Scientist: The target is retinol dehydrogenase 13 from Actinomycetes: MSLLSKFRPAPSPPMDLDPEKTGRTWLITGATNGIGRELARMVAAPGRRMILPARSLERAEELASELRESGAEVDIVKLNLAHLSSVHEAAAAVRALGTDIDVMVNNAGAVTGRRVLTDDGFERILATNFLAPFAFTNLLADLVTGRIVITGSHSHKKGHVDIGDPHFEHRKWSFPVAYSQSKLADQMWATALQKRLDDAGRGVSVLTAHPGWAHTNIQNASGVPPVDTALDFVSAQFAGTSREGAMPLLEASAGYYPALTYLGPDGWLDMWGAPGVHEASALSLSEKATDRVWELGVRETGTDLPF

The starting minibinder is: LFDLDGNVDEVIEALTMYATINGMSLQQYLMMMYMMADEKAKKGSKDKKELKDQIEKLPEFQKIMEQQKQ

Structure prediction before any mutation:
């Protein structure tokens, strides 16, 4: 038996994606490419309303045209996760649509190979992967009726959230430390959010999902463009397809799982195969530790739940 | 595939980033790439043989193989 045959996941069986059963109105960030785009394609249907916050309105309109051909209603909202002002403007634009949100998917994020600060003074990986989605979700949380889904990573298991210096002002920045901090913050955010939704009686479930071995373009990974191009090509040859990477996110968004379920591929090394349930780190489930991450989010963004 | 002349440190740094995004240590990532390239190289893939040979030149991979001898 070839080792490589275990890296080719079988196609997942079709889920029943009837909008009556899985929620009429979905908001999906990061839908213009990659995993988010495949998720949007899979859930577009007659009776679905889709809200696509996007940085590139041109790319979003290209996708929206395709999704409308599948029968979905589509609204596009400008969102740049690198600017809190854009987060506030996007939230206002979404609210102006006059609809509840049955499923909110926080899938957008970005990475860079070097320490970069945003105009808000945030380290960019933490800003785009945690702080901005935290703020965006807080500003819209009263509209969410069913689910909030956050794209996670197994890197959260190696993470540490430095409450006192989250932006690496007084310690050395490295990509593994910065990325793992942001993904642990996301898992801890999910726990703290679920507690607060329950305390408010909201009936909304928070879930996380990771895409397995997925291809991600890393800008300036080596700082040597021909090397970066070669490494991006090599990385893509071992990754699952974007559709395969989207399946755990689809299961978290539309499947029947308890709140705080952490989903991912359930094959070899949790990198390939049909979606299954995985164990999040114990730290990410600690009420005390996750409350401190919530407080960090409030401190940095100036946003909290409206209830 | 890699240009290793004068760029080994940059290649290792970048591979560490790709490993991290996928929730792996650099050692796990390198071993997985090596095993998958070796399997395809045994089936005649010239591109995968070249990738296997380039991985064998990385100091971090050589450390892994040396540790496994003990």
């Amino acid at each position: 038996m070839s080792l490589l045959s275990k890296f080719r996941p079988a196609p997942s069986p079709p889920m029943d994606l009837d909008p009556e059963k899985t929620g009429r109105t979905w908001l999906i960030t990061g839908a213009t490419n990659g995993i988010g785009r495949e998720l949007a394609r899979m859930v577009a249907a007659p009776g679905r309303r889709m809200i696509l916050p996007a940085r590139s309105l041109e790319r979003a309109e290209e996708l929206a045209s395709e999704l409308r051909e599948s029968g979905a209603e589509v609204d596009i909202v400008k969102l740049n996760l690198a600017h809190l002002s854009s987060v506030h403007e996007a939230a206002a634009a979404v609210r102006a649509l006059g609809t509840d949100i049955d499923v909110m998917v926080n899938n957008a994020g970005a990475v860079t190979g070097r320490r970069v600060l945003t105009d808000d003074g945030f380290e960019r990986i933490l800003a785009t992967n945690f702080l901005a989605p935290f703020a965006f979700t807080n500003l819209l949380a009263d509209l969410v009726t069913g689910r909030i889904v956050i794209t996670g990573s197994h890197s959260h298991k190696k993470g540490h959230v430095d409450i006192g210096d989250p932006h690496f002002e007084h310690r050395k920045w490295s990509f593994p430390v910065a990325y793992s901090q942001s993904k642990l913050a996301d898992q801890m955010w999910a726990t703290a959010l679920q507690k607060r939704l329950d305390d408010a009686g909201r009936g909304v479930s928070v879930l996380t999902a990771h895409p397995g071995w997925a291809h991600t373009n890393i800008q300036n990974a080596s700082g040597v463009p021909p090397v970066d191009t070669a490494l991006d090509f090599v990385s893509a040859q071992f990754a699952g397809t974007s559709r395969e990477g989207a399946m755990p996110l689809l299961e978290a968004s539309a499947g029947y799982y308890p709140a705080l379920t952490y989903l991912g591929p359930d094959g070899w090394l949790d990198m390939w195969g049909a979606p299954g349930v995985h164990e999040a780190s114990a730290l990410s489930l600690s009420e005390k530790a996750t409350d401190r991450v919530w407080e960090l989010g409030v401190r940095e963004t100036g946003t909290d739940l409206p209830f | 595939l890699f240009d290793l002349d004068g760029n080994v440190d940059e290649v290792i740094e970048a591979l560490t980033m790709y490993a991290t995004i996928n929730g792996m240590s650099l050692q796990q990532y390198l071993m997985m790439m090596y095993m998958m390239a070796d399997e395809k190289a045994k089936k005649g893939s010239k591109d995968k043989k070249e990738l296997k040979d380039q991985i064998e030149k990385l100091p971090e991979f050589q450390k892994i193989m040396e540790q496994q001898k003990q």

How does it sit?

Colleague: Its first helix lies against target residues including Phe175, Tyr179 and Leu231. The second meets Trp213, Trp268 and Trp272, and the third reaches Val234 and Phe238. Every structure and outcome here is computed rather than measured. Residues numbered above 70 are the target's; the others are the binder's unless I say otherwise. Each round is compared with the parent, the best design so far.

Scientist: Round one swaps M33L and S45D. Met33 touches Trp213 and Phe238, while Ser45, in a loop, has no steady partner. What happens?

Colleague: The pair comes out ahead in the prediction and becomes the parent. Leu33 keeps both contacts and adds Val234, while Asp45 stays free. Leucine may fit this greasy patch better, though neither swap is tested alone.

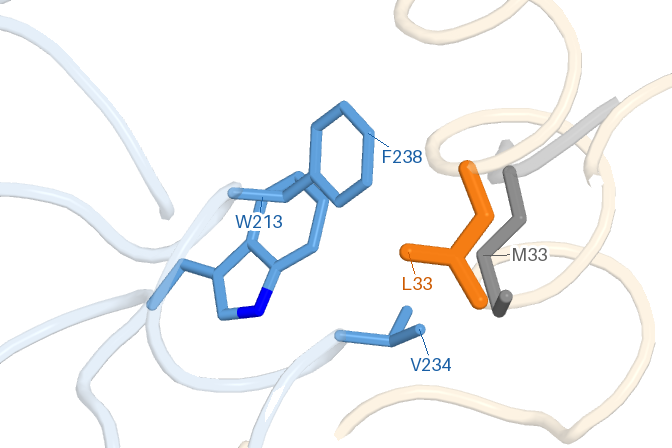
M33L beside target Trp213, Val234 and Phe238, with the old side chain gray, the new one orange and target residues blue. Throughout, dashed lines are the polar contacts of just the one model drawn; the discussion ignores those that don't recur across predictions.

Scientist: What about M17E, T20E and M36F? Met17 and Thr20 share the surface around Phe175; Met36 touches target Leu4, Trp213 and Phe238.

Colleague: That falls far behind, with no reliable placement. Burying two carboxylates against a largely nonpolar surface is a plausible cause.

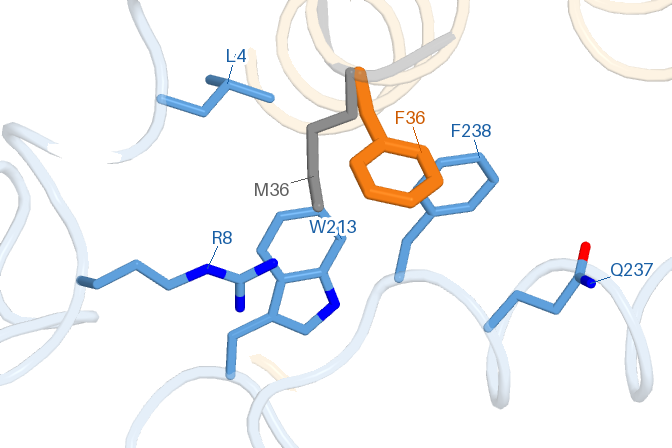
M36F overlaid on the parent's pose, near target Leu4, Trp213 and Phe238.

Scientist: And Y18I? Tyr18 rests against Ile218, Leu231 and Ser235.

Colleague: It comes out behind. Isoleucine keeps those partners, but Met17 and Ile21 lose Ile218, suggesting that the branched side chain alters how the first helix sits.

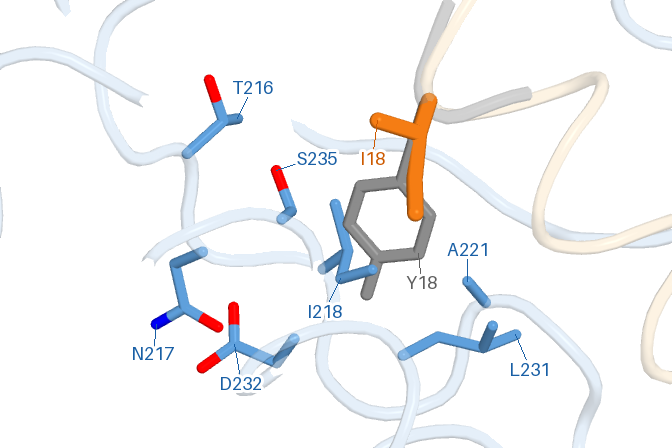
Y18I with target Ile218, Leu231 and Ser235.

Scientist: Next are M17F and M32Y. Met17 touches Gly113, Phe175, Ile218 and Ala221; Met32 sits among Trp213, Trp268, Leu269 and Trp272.

Colleague: The prediction puts this far behind and cannot place it confidently. Either rigid ring might fit poorly where methionine can bend.

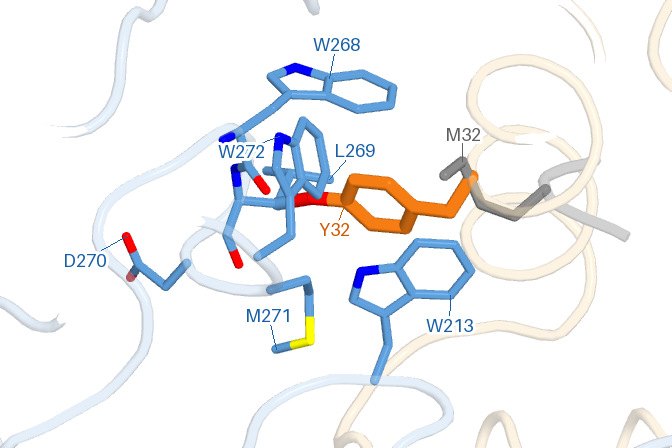
M32Y among target Trp213, Trp268 and Trp272.

Scientist: How do E13K, Y29F and K48L fare? Glu13 forms a salt bridge with Arg114, Tyr29 touches Trp213, and Lys48 hydrogen-bonds to Gln237 and touches Phe238.

Colleague: They come out ahead, and all carry forward. Lys13 meets Gly113, Phe29 keeps Trp213, and Leu48 lies against Phe233 and Phe238. Hydrogen bonds involving backbone also appear from Ile21 to Ser153 and Asn22 to Trp213. Leucine probably suits its aromatic neighbors, but the credit belongs to the set.

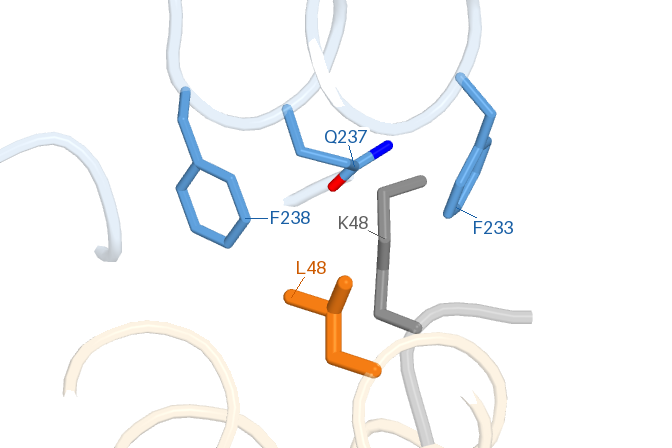
K48L with target Phe233, Gln237 and Phe238.

Scientist: Then K13I with T20R? Lys13 touches Gly113. Thr20 nestles against Phe175, Pro176 and Tyr179, with a backbone hydrogen bond to Ser155.

Colleague: Far behind, without a dependable pose. Arginine may be too long and charged for threonine's niche, although K13I could contribute.

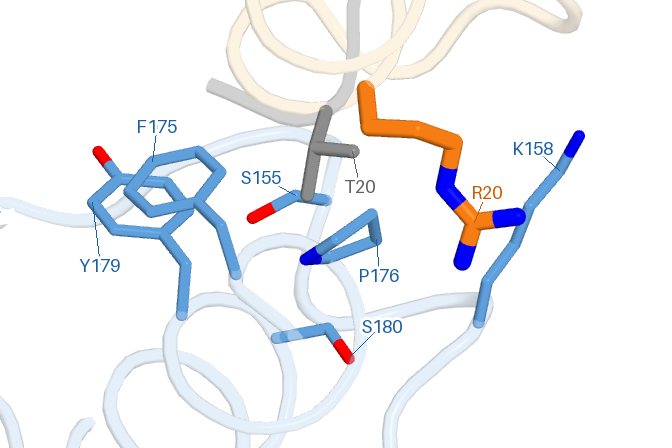
T20R near target Ser155, Phe175, Pro176 and Tyr179.

Scientist: Asp47 leans on Phe233. What does D47V do?

Colleague: It comes out about level, so the parent stays. Valine also touches Phe233, and a greasier side chain apparently adds little here.

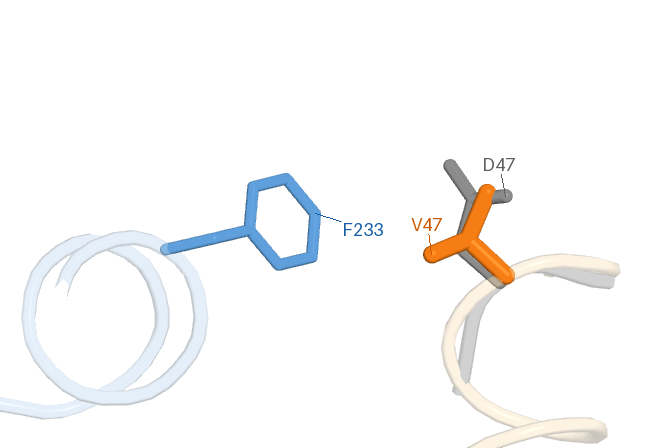
D47V beside target Phe233.

Scientist: And M32R? Met32 currently contacts Trp213, Trp268, Leu269, Met271 and Trp272.

Colleague: This lands far behind. Arginine retains Leu269 and Met271 but loses all the tryptophans, and the hydrogen bonds gained by Ile21 and Asn22 disappear. The aromatic pocket probably accommodates a charge poorly.

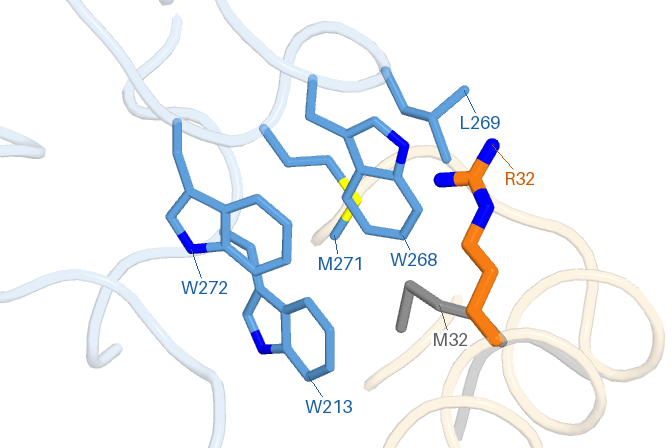
M32R with target Trp213, Trp268, Leu269, Met271 and Trp272.

Scientist: What of L48W, where leucine meets Phe233 and Phe238?

Colleague: The variant trails the parent. Tryptophan touches Phe233, Val234 and Gln237 but gives up Phe238. Contacts along the first helix shift too, so its bulk may displace the binder.

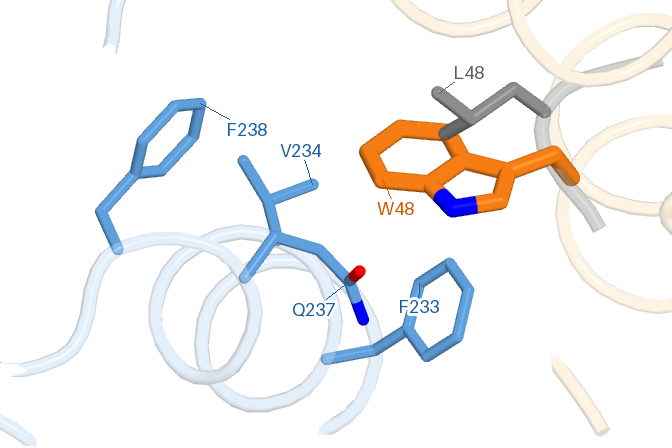
L48W among target Phe233, Val234, Gln237 and Phe238.

Scientist: Now I21K and K40H. Ile21 touches Phe175 and Tyr179, with its backbone bond to Ser153; Lys40 touches Phe238.

Colleague: They finish far behind, and the placement is uncertain. Lysine probably pays to shed water against those rings, though its effect isn't separated from histidine's.

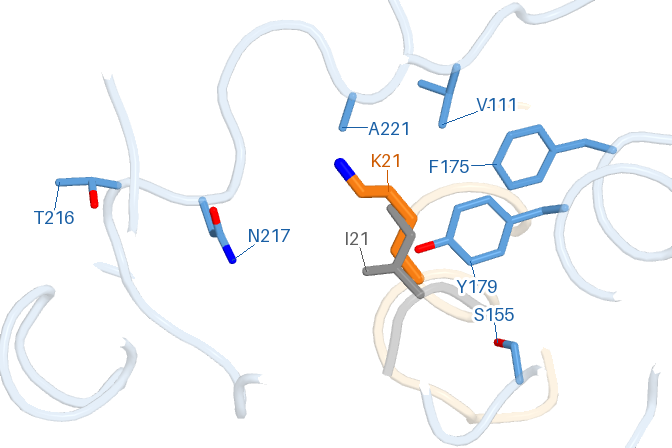
I21K near target Phe175 and Tyr179.

Scientist: How about E10D, V11L and K43F? Glu10 touches Val224, Val11 touches Val227, and Lys43 has no lasting target contact.

Colleague: That combination drops far behind. Asp10 only grazes Val224, Leu11 keeps Val227, and Phe43 finds no steady partner. Asn7, Lys13 and Leu15 also lose contacts, suggesting that this end of the interface loosens.

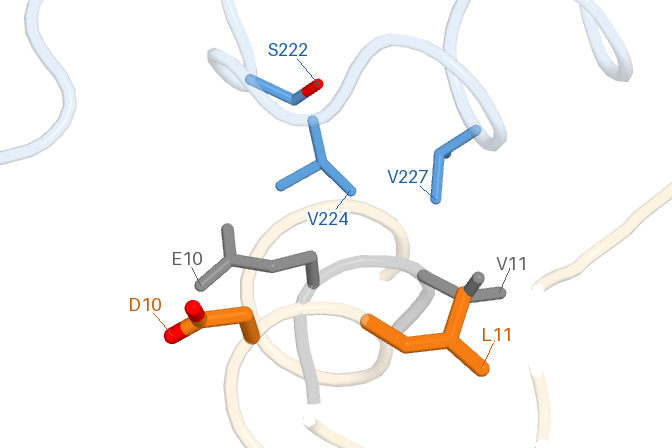
E10D and V11L with target Ser222, Val224 and Val227.

Scientist: What about Y18Q? Tyr18 now touches Ile218 and Leu231.

Colleague: It comes out ahead and becomes the parent. Gln18 keeps Leu231 and trades Ile218 for Trp213, while Phe2 gains Val234. A slim, flexible side chain may fit better between these target residues.

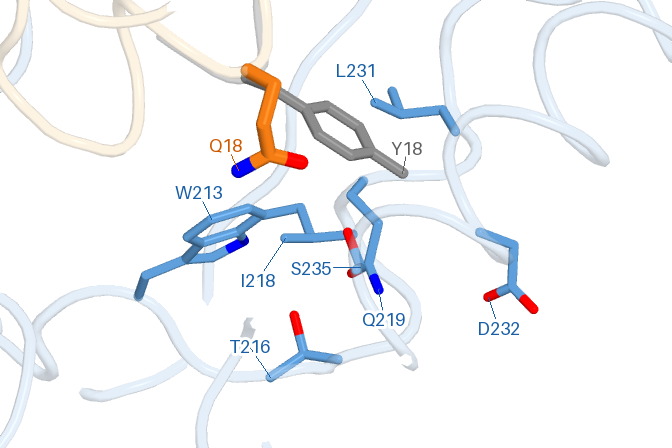
Y18Q with target Trp213, Ile218 and Leu231.

Scientist: And F29I with M32Y? Both old residues touch Trp213, and Met32 also meets Trp268, Leu269 and Trp272.

Colleague: Far behind in the prediction. Ile29 keeps Trp213, Tyr32 exchanges Leu269 for Phe238, and Gln18 loses Leu231. Much of the interface survives, so the contacts don't readily explain so large a drop.

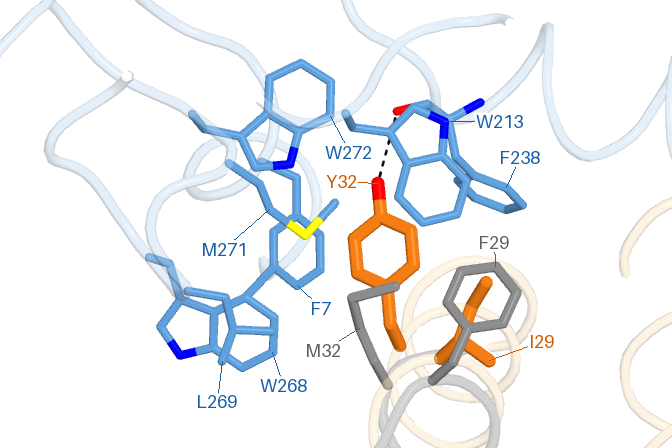
M32Y and F29I near target Trp213, Phe238, Trp268 and Trp272.

Scientist: Gln18 spans Trp213 and Leu231. How does Q18N compare?

Colleague: It comes out behind. Asparagine loses Trp213 and merely brushes Gln219 and Leu231. It has the same amide on a shorter arm, so reach seems to matter more than polarity alone.

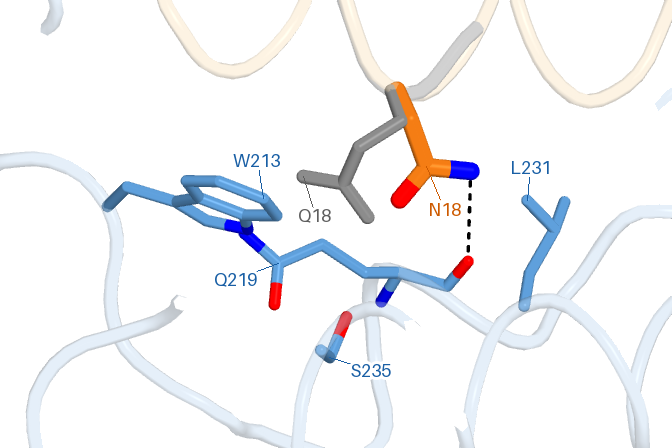
Q18N with target Trp213, Gln219 and Leu231.

Scientist: Next come E10D, I21K and E39K. Glu10 touches Val224, and Ile21 meets Phe175 and Tyr179. Glu39 contacts target Ser2 and Leu3 and hydrogen-bonds to the backbone of target Leu3 and Leu4.

Colleague: This round ends far behind, with no trustworthy pose. Lys21 is again a suspect, and a lysine side chain at 39 cannot accept hydrogen bonds as glutamate can. Asp10 may contribute too.

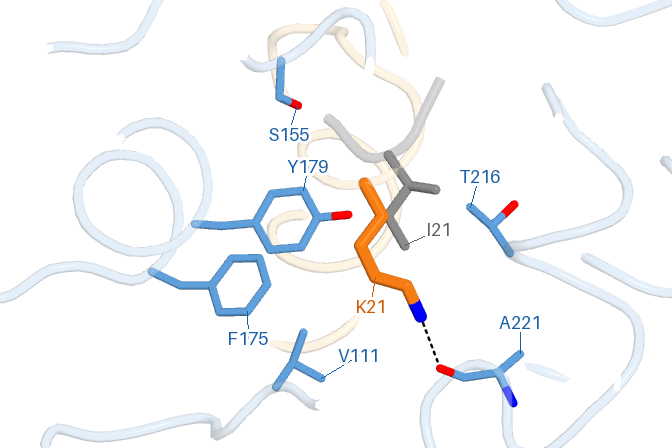
I21K beside target Ser155, Phe175 and Tyr179.

Scientist: What about M17E and T20E, with Met36 unchanged? Met17 touches Gly113 and Phe175; Thr20 meets Ser155, Phe175, Pro176 and Tyr179.

Colleague: The pair comes out far behind and cannot be placed reliably. The glutamates therefore do harm without M36F, supporting the idea that this patch disfavors buried charge.

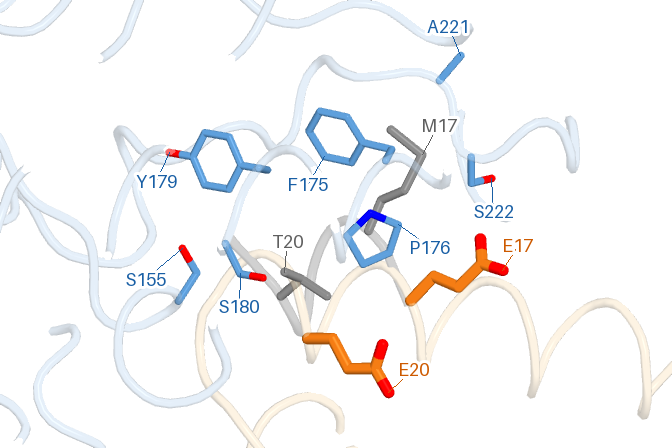
T20E and M17E near target Phe175, Pro176 and Tyr179.

Scientist: And T20S, E39F and L48G? Thr20 sits in that same niche, Glu39 holds the target's N-terminal stretch, and Leu48 touches Phe233, Gln237 and Phe238.

Colleague: The prediction places them behind. Ser20 keeps the backbone bond, Phe175 and Pro176 but loses Tyr179. Phe39 touches only target Leu3, without hydrogen bonds, and Gly48 has no steady contact. Any of those losses could matter.

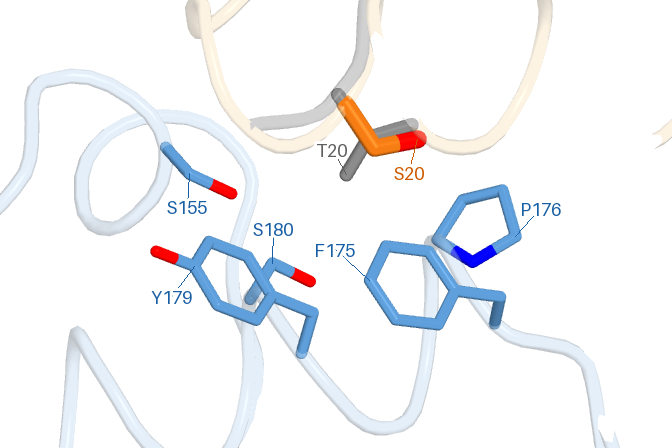
T20S with target Ser155, Phe175, Pro176 and Tyr179.

Scientist: Which design is best overall?

Colleague: The one carrying E13K, Y18Q, Y29F, M33L, S45D and K48L. It comes out far ahead of the start, with a confidently predicted interface. Its sequence is: LFDLDGNVDEVIKALTMQATINGMSLQQFLMMLYMMADEKAKKGDKDLKELKDQIEKLPEFQKIMEQQKQ

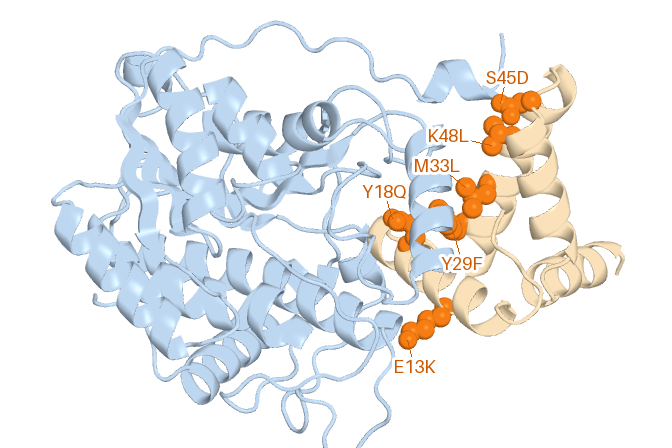
The final complex, with the target pale blue, the binder pale orange and side chains that differ from the start as orange spheres.

Scientist: So what does this target want from a binder?

Colleague: The predictions favor uncharged, moderately sized side chains against its aromatic patches. Met17, Thr20 and Ile21 cover the surface around Phe175 and Tyr179. Phe29, Met32, Leu33 and Met36 cover the tryptophan cluster and Phe238, and Leu48 joins Phe233 to Phe238. At position 18, glutamine's flexible reach is preferred to tyrosine, isoleucine or asparagine. The favored design also keeps backbone hydrogen bonds at 20 and 21, and Glu39 as an acceptor for the target's N-terminal backbone.

The predictions argue against arginine at 32, paired glutamates at 17 and 20, and tryptophan at 48. Arginine at 20, lysine at 21, tyrosine at 32 and aspartate at 10 also look risky, though they appear only alongside other swaps. Fit seems to count for more than extra bulk or greasiness.